The site on this carboxymuconolactone decarboxylase family protein, from the Terrabacteria group, posed a problem of mixed chemistry. Its helices presented valines and leucines beside a proline-rich loop, with charged side chains among them. A binder had to cover the greasy surface without stranding those charges away from water or a partner.

Target sequence: MSRLSGRGAGNRSVAWSYGDLYVRPELARRDRELMCLGVLTALGDTGAQLEVHVNGALNAGLTPSEIVEALLQAVVYCGVPRAVNATLVAKKVFAERNLLPVRPTPAG

Starting minibinder, 78 residues: SDDDEEEELALELKMGAARAILYALLASPEFKSKEEVAKRFPDPAKMLEKVKGNREELEKVKKEYEEFMEEFEEEAEQ

Backbone model:
Amino acid sequence: MSRLSGRGAGNRSVAWSYGDLYVRPELARRDRELMCLGVLTALGDTGAQLEVHVNGALNAGLTPSEIVEALLQAVVYCGVPRAVNATLVAKKVFAERNLLPVRPTPAG
Amino acid sequence: SDDDEEEELALELKMGAARAILYALLASPEFKSKEEVAKRFPDPAKMLEKVKGNREELEKVKKEYEEFMEEFEEEAEQ
């Protein structure tokens, strides 16, 4: 139960989660962030919330490439324009954290 | 069915185009605006070659691509 207090100051910077949900063990925090990114991308016009959750995903240990892949997955259901808009939000966050450029992982 | 195969092919082309666009936006600082994206967007003709032999689906994907570009350009000019 020391997941927030025992990990040093860095954990406080990720207090963007919705409290009780993010501590439930059935779904890991990183997976909850992926779910949020997909939903927010599909709803559209959610730039402020997207920015919060892109930062939350990075703080949960997702790589920029993993985040972009989640946005790409959403295209199946919400189309390209919404995914582009979400990616531009992610780009802003990645730029602020000096994480650009982001390139696809070489074929596995 | 034949309709299912055509839908899969159109989706594959859309996903390929989407992947190219998203990673182009993130590949370099030079992609700072919708205008830069439009300049560096993968050649639509090459994307449409991937559905070669199914003209009906080629036209669907082409139309979706054109609608995307129009929306993107409108936002850039506002």

All structures were computed, and so was every verdict on whether binding rose, fell or held; nothing was measured. Each mutant was made from the best design so far, the incumbent, and compared with it.

## Mutant 1: L26K

Binder Leu26, in helix 1, lay among target Val68, Thr87, Lys91, Phe94, Leu100 and Val102, and shared a backbone hydrogen bond with Val102. The L26K mutant was dropped, as it was predicted to bind far worse. It could not be placed reliably on the target, probably because burying a charge in this largely nonpolar pocket cost too much.

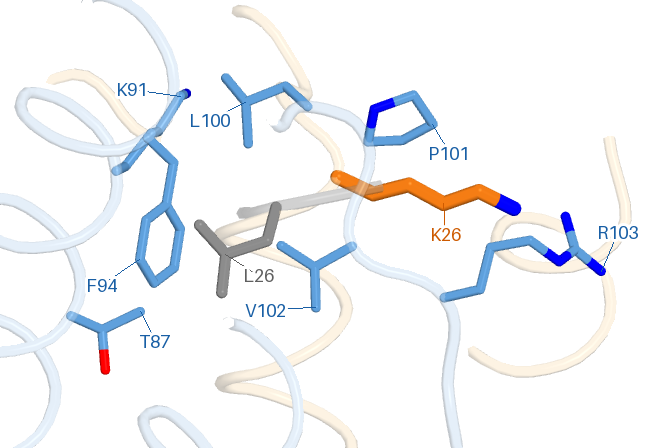
L26K, with the old side chain in gray, the new one in orange and target residues, including Lys91, Phe94, Leu100 and Val102, in blue. Dashes in these pictures mark polar contacts in a single prediction; the text goes by what most predictions agree on, which may be fewer bonds.

## Mutant 2: L22Y and F68L

Binder Leu22, in helix 1, touched target Leu71, Leu72, Ala83, Val84 and Thr87, while binder Phe68, in helix 4, had no steady target contact. As a result of L22Y and F68L, much predicted affinity was lost. No dependable pose emerged. Crowding by the tyrosine was plausible, but this mutant could not separate the changes.

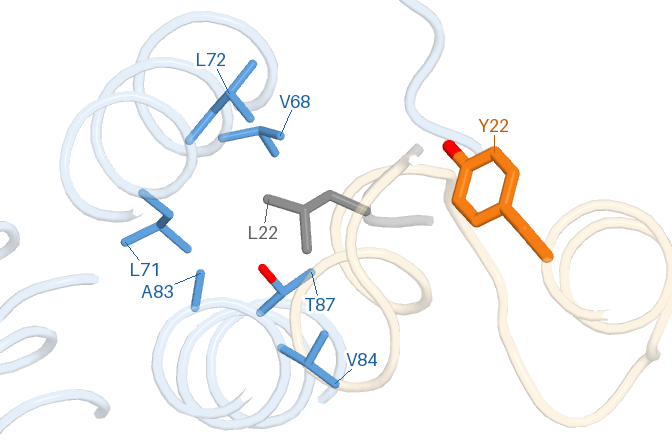
L22Y, laid onto the earlier design's pose, with target Leu71, Leu72, Ala83, Val84 and Thr87.

## Mutant 3: R19P and F31I

Binder Arg19, in helix 1, rested on target Leu72, and the backbone of binder loop residue Phe31 hydrogen-bonded to target Lys91. Carrying R19P and F31I, the modelled complex appeared less stable than the incumbent. Its geometry was uncertain. Proline lacks the amide hydrogen a helix needs, making it the likelier culprit, though neither change was tested alone.

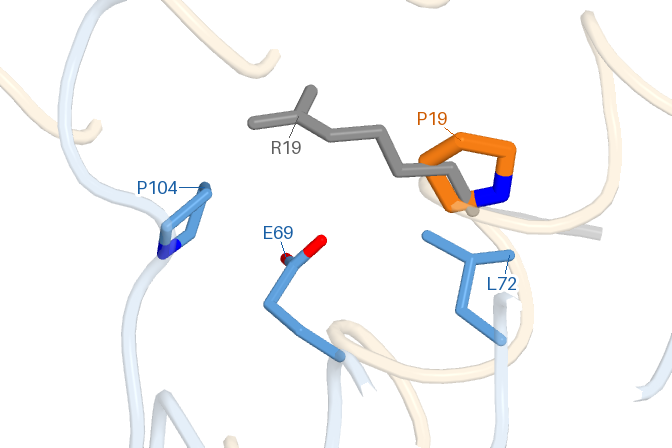
R19P with target Glu69, Leu72 and Pro104.

## Mutant 4: I21M and A27L

In binder helix 1, Ile21 grazed target Val80 and Val84, and Ala27 grazed target Pro101, Val102 and Arg103. The I21M and A27L mutant showed no gain and no loss in predicted binding, and was set aside. Met21 only brushed Val80, while Leu27 settled against Arg103, perhaps too peripheral a contact to matter.

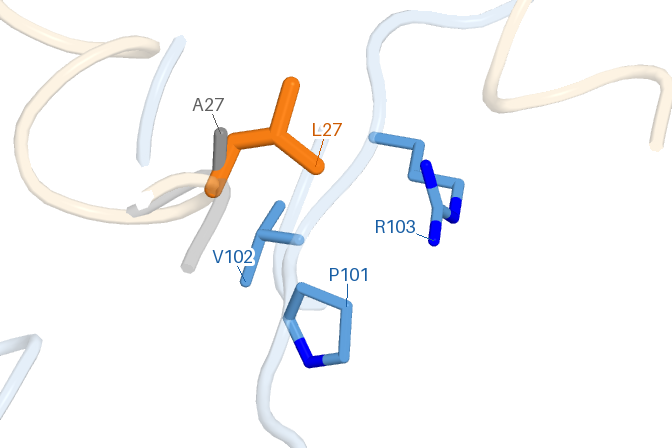
A27L with target Pro101, Val102 and Arg103.

## Mutant 5: A18F

Binder Ala18, in helix 1, sat against target Val75. With A18F, computed affinity toward the target fell. No convincing binding mode remained, suggesting that the helix ran too close to the target here to admit a ring.

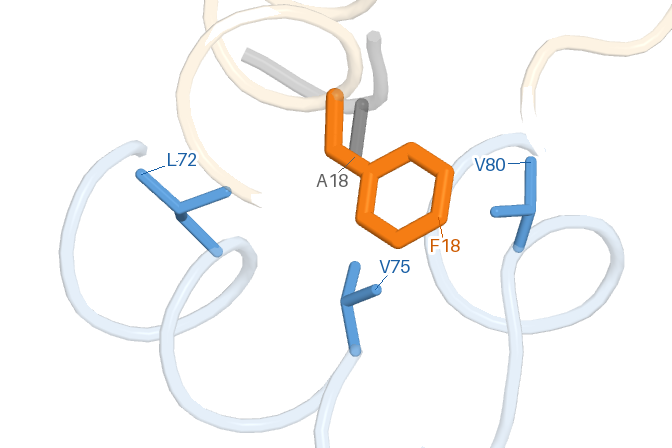
A18F with target Leu72, Val75 and Val80.

## Mutant 6: M15L and E67K

Binder Met15, in helix 1, spanned target Leu72, Val75 and Val76; binder Glu67, in helix 4, had no consistent partner on the target. Carrying M15L and E67K, the modelled complex appeared about as stable as the incumbent, which stayed. Leu15 kept only Val75, so the methionine's wider reach seemed dispensable.

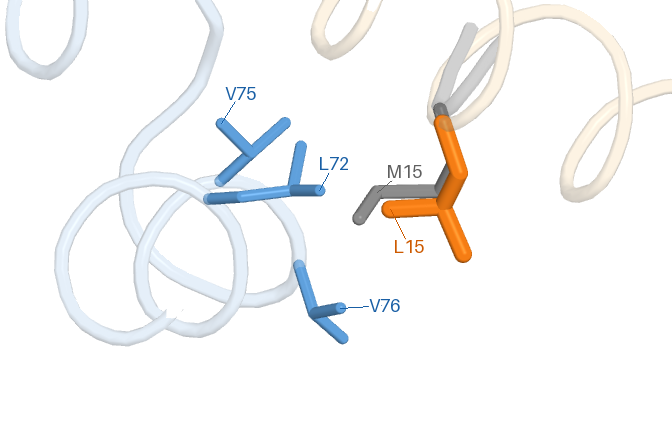
M15L with target Leu72, Val75 and Val76.

## Mutant 7: L22Y

This time binder Leu22, lodged among target Leu71, Leu72, Ala83, Val84 and Thr87, was changed alone. The L22Y mutant was predicted to bind worse and was dropped. Again there was no reliable pose, consistent with a rigid phenol fitting this nonpolar hollow poorly. The larger loss in mutant 2 hinted that F68L had added a cost.

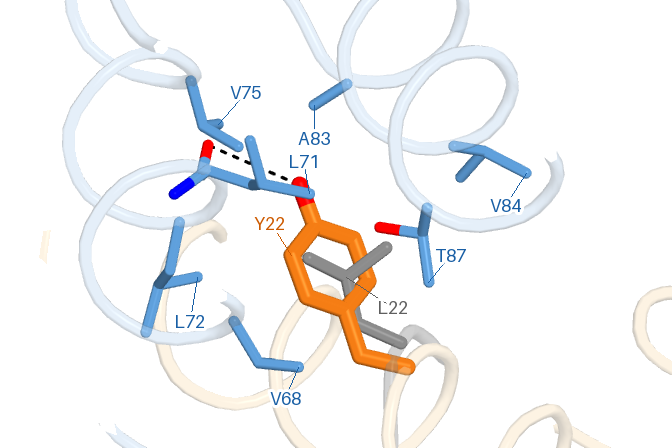
L22Y with target Val68, Leu71, Leu72, Val75, Ala83, Val84 and Thr87.

## Mutant 8: A27Y

Binder Ala27 lightly touched the target loop from Pro101 to Arg103. As a result of A27Y, predicted affinity was neither gained nor lost, and alanine was retained. Tyr27 leaned on Pro101. Elsewhere, binder Leu22 reached target Val68, binder Lys34 hydrogen-bonded to target Asn85, and binder Ala76 met target Arg103, so extra contacts alone did not ensure a better design.

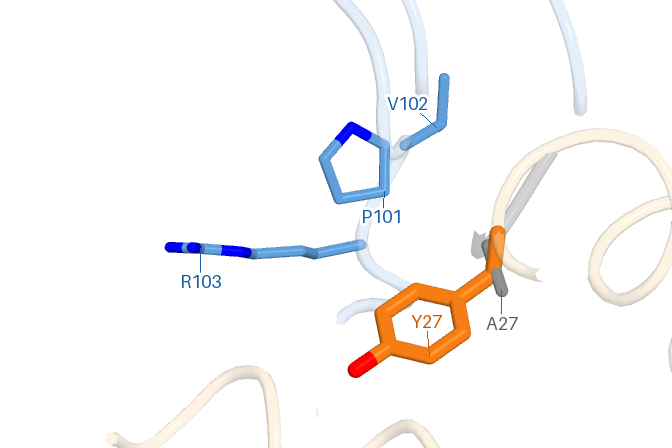
A27Y with target Pro101, Val102 and Arg103.

## Mutant 9: E74K

Binder Glu74, in helix 4, made no lasting contact with the target. Carrying E74K, the computed complex appeared as stable as the incumbent, and the change was not kept. Lys74 also stayed clear, which probably made the charge reversal harmless. Binder Lys14 gained a hydrogen bond to the backbone of target Val75, without evident benefit.

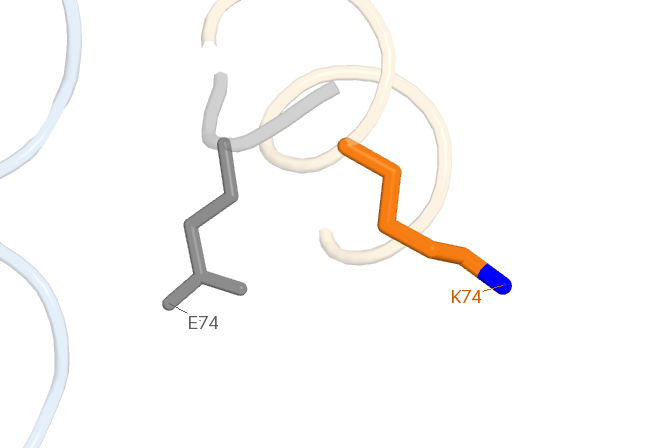
E74K, with the old binder laid onto the new pose and no target residue close enough to draw.

## Mutant 10: A18W

Binder Ala18 still faced target Val75 with only a methyl group. The A18W mutant was discarded for weaker predicted binding. Like phenylalanine, tryptophan left no trustworthy pose, reinforcing the inference that this position had little spare room.

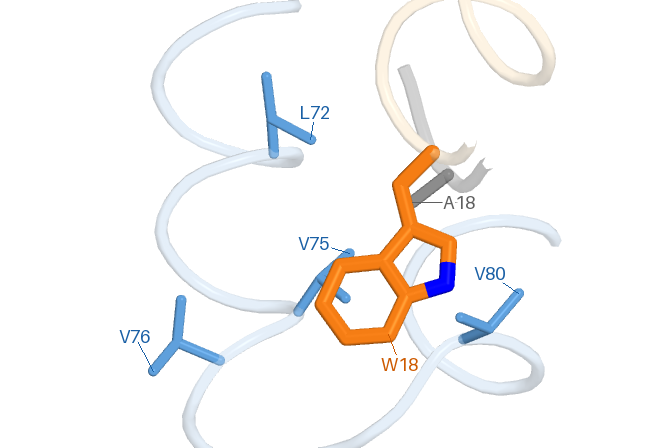
A18W with target Leu72, Val75, Val76 and Val80.

## Mutant 11: L22M

Binder Leu22 bridged target Leu71 and Leu72 on one side and Ala83, Val84 and Thr87 on the other. As a result of L22M, predicted affinity was gained, and this mutant became the incumbent. Met22 contacted target Val68, Leu71, Leu72 and Thr87. Binder Ala18 and Ile21 now met target Val80 and Val84, respectively, and binder Lys34 hydrogen-bonded to target Asn85. Flexible, unbranched methionine may have let the helix seat better than either leucine or tyrosine allowed.

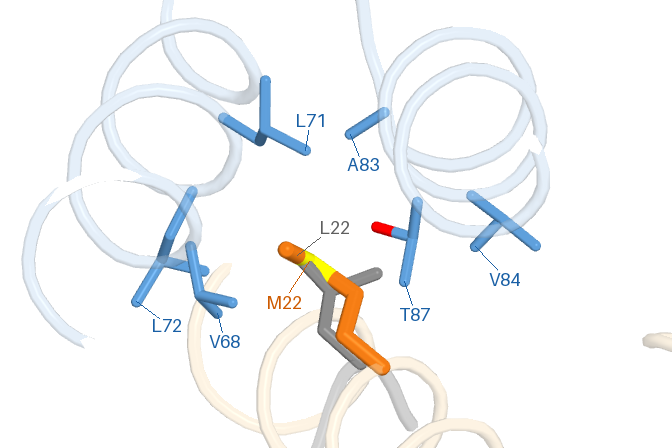
L22M with target Val68, Leu71, Leu72, Ala83, Val84 and Thr87.

## Mutant 12: Y23R

Binder Tyr23, in helix 1, lay against target Val68, Val102, Arg103 and Pro104. Carrying Y23R, the modelled complex appeared less stable than the incumbent. Arg23 held only Pro104. Although binder Leu26 gained packing with target Val102, binder Met69 and Ala76 lost their contacts with the target loop. Arginine probably could not replace the ring's broad face, and may have been repelled by Arg103.

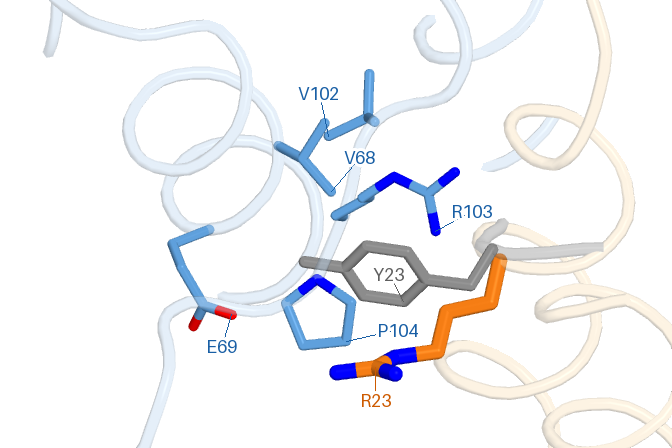
Y23R with target Val68, Glu69, Val102, Arg103 and Pro104.

## Mutant 13: M15R and E73F

Binder Met15 covered target Leu72, Val75 and Val76, and binder Glu73, in helix 4, touched target Pro104. The M15R and E73F mutant was a keeper, predicted to bind far better, and both changes entered the incumbent. Arg15 touched only Val76, whereas Phe73 lay along target Pro101, Val102, Arg103 and Pro104. Binder Leu26 gained packing with target Leu100 and Val102, and the backbone of binder Ser28 hydrogen-bonded to target Lys91, though binder Ala76 left Arg103. Aromatic rings pack well against prolines, which offered an explanation, but the changes were not separated here.

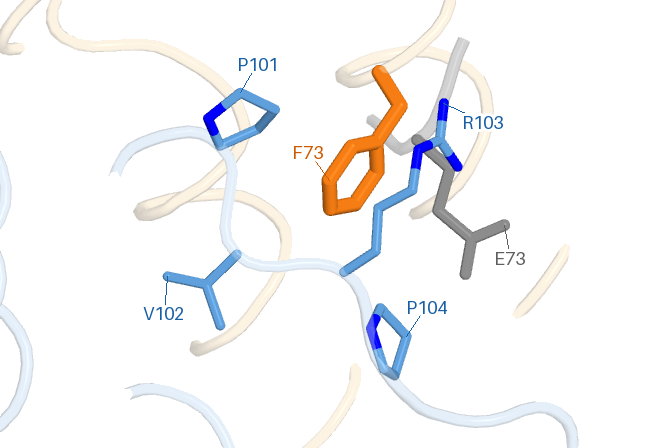
E73F, with the old binder laid onto the new pose, beside target Pro101, Val102, Arg103 and Pro104.

## Mutant 14: F31A

In this incumbent, binder loop residue Phe31 only skimmed target Lys91. With F31A, computed affinity neither rose nor fell appreciably, and phenylalanine stayed. Ala31 had no steady target contact, suggesting that the ring had contributed little to the interface.

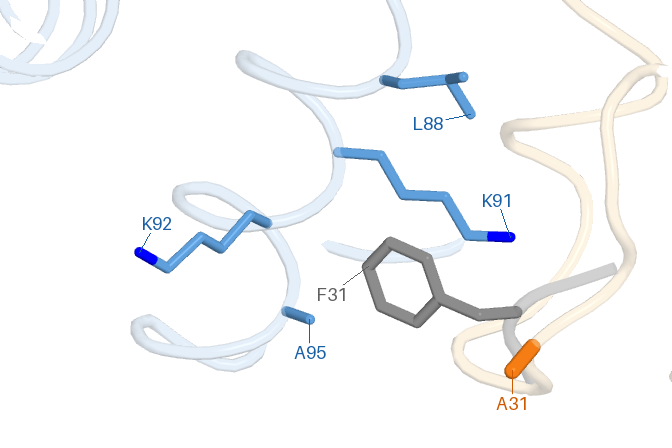
F31A with target Leu88, Lys91, Lys92 and Ala95.

## Mutant 15: A27I

Binder Ala27 now just brushed target Pro101. Carrying A27I, the predicted complex appeared far less stable than the incumbent. Ile27 pressed on target Arg103, binder Leu25 gained target Thr87, and the backbone of binder Ala76 hydrogen-bonded to Arg103. However, binder Leu26 and Pro29 lost target Leu100, and binder Lys14 lost target Val80. Since leucine and tyrosine had been tolerated, size alone was a poor explanation. Branching close to the backbone may have strained the helix, or the newer incumbent may have left less room.

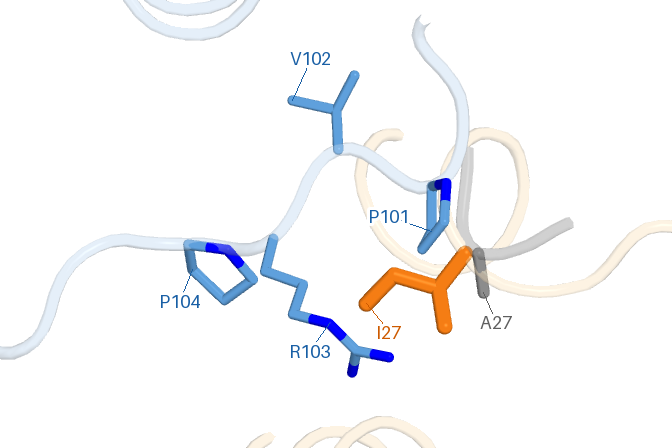
A27I with target Pro101, Val102, Arg103 and Pro104.

## Mutant 16: E30D and F73E

Binder loop residue Glu30 had no regular target contact, while binder Phe73 covered target Pro101 through Pro104. The E30D and F73E mutant was dropped, with far worse predicted binding. Asp30 remained unengaged, and Glu73 merely grazed target Pro104, Thr105 and Pro106. Binder Glu70 and Glu77 lost their salt bridges to target Arg103, although binder Pro44 reached target Val80. Read with mutant 13, this pointed toward the ring as an anchor, though a cost from E30D could not be excluded.

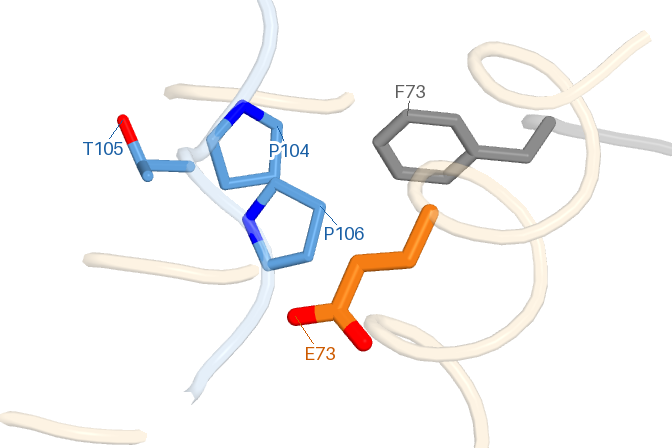
F73E, with the old binder laid onto the new pose, beside target Pro104, Thr105 and Pro106.

## Mutant 17: Y23K

Binder Tyr23 touched target Val68, Val102, Arg103 and Pro104, and here also hydrogen-bonded to target Glu69. As a result of Y23K, predicted affinity fell sharply. The mutant had no well-defined pose. Lysine could in principle pair with Glu69, but apparently that was no substitute for aromatic packing.

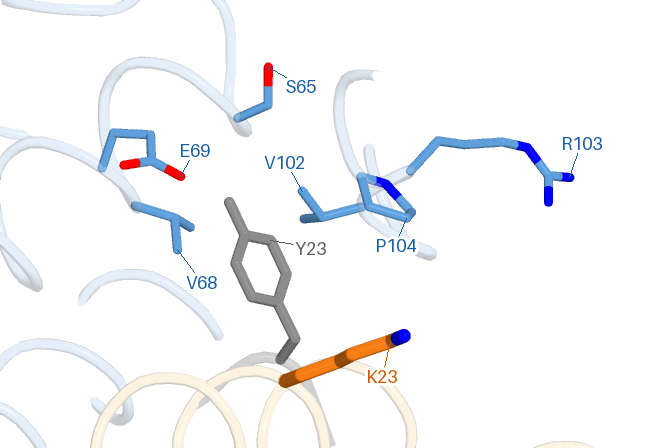
Y23K with target Ser65, Val68, Glu69, Val102, Arg103 and Pro104.

## Mutant 18: A17V

Binder Ala17, in helix 1, had no persistent contact with the target. Carrying A17V, the modelled complex appeared more stable than the incumbent, and this mutant replaced it. Val17 also stayed off the target, but binder Met22 gained target Ala83 and Val84. The contacts gave no direct explanation; altered packing within the binder may have shifted the helix.

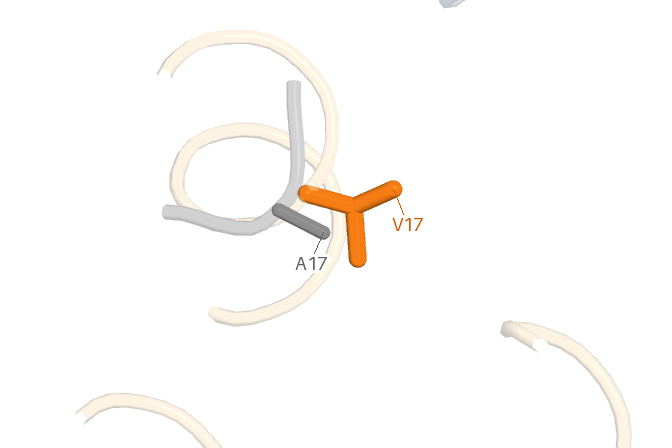
A17V, with no target residue near enough to draw.

## Mutant 19: Y23K

With Val17 in place, binder Tyr23 still contacted target Val68, Val102, Arg103 and Pro104 and hydrogen-bonded to target Glu69. The Y23K mutant was again predicted to bind far worse and was dropped. Lys23 found no steady partner on the target, binder Arg15 lost target Val76, and binder Met22 lost target Ala83 and Val84. Removing the ring seemed to loosen the helix well beyond the changed position.

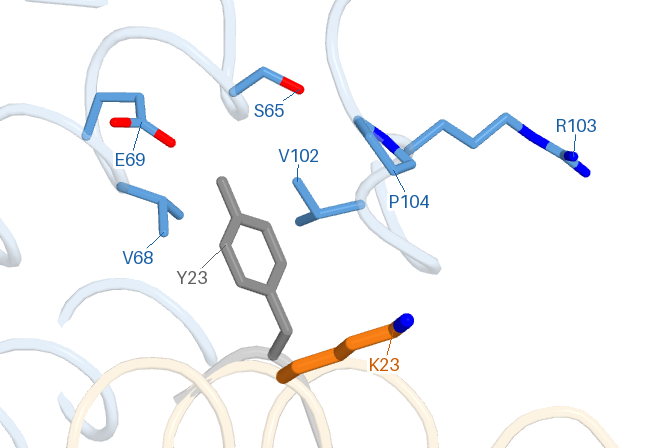
Y23K beside target Ser65, Val68, Glu69, Val102, Arg103 and Pro104.

## The final design and what the predictions favored

Mutant 18 was the best overall. It carried M15R, A17V, L22M and E73F, and was predicted to bind far better than the start.

Final sequence: SDDDEEEELALELKRGVARAIMYALLASPEFKSKEEVAKRFPDPAKMLEKVKGNREELEKVKKEYEEFMEEFFEEAEQ

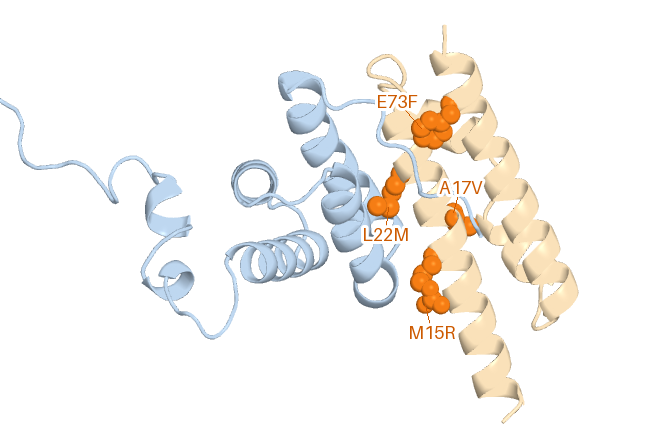
The whole final complex, with the target in pale blue, the binder in pale orange and side chains that differ from the start as orange spheres.

The predictions favored a binder whose first helix laid a nonpolar face on the target's helices: small Ala18 against target Val75 and Val80, flexible Met22 in the hollow around target Leu71 and Val84, and Leu26 in the pocket by target Phe94 and Leu100. They favored aromatic rings along the target's proline-rich loop, namely Tyr23, which also hydrogen-bonded to target Glu69, and probably Phe73 from helix 4. Polar contacts bordered this core, from the binder backbone to target Lys91, binder Lys34 to target Asn85, and binder Glu77 to target Arg103. Valine was preferred to alanine at binder position 17, apparently indirectly, while positions 15, 21, 31, 67 and 74 tolerated the changes tried.

On the binder, the predictions argued against large rings at 18, tyrosine at 22, positive charges in place of Tyr23 or Leu26, and isoleucine at 27. Less certainly, because each came with a second change, they also disfavored proline at 19 and glutamate at 73.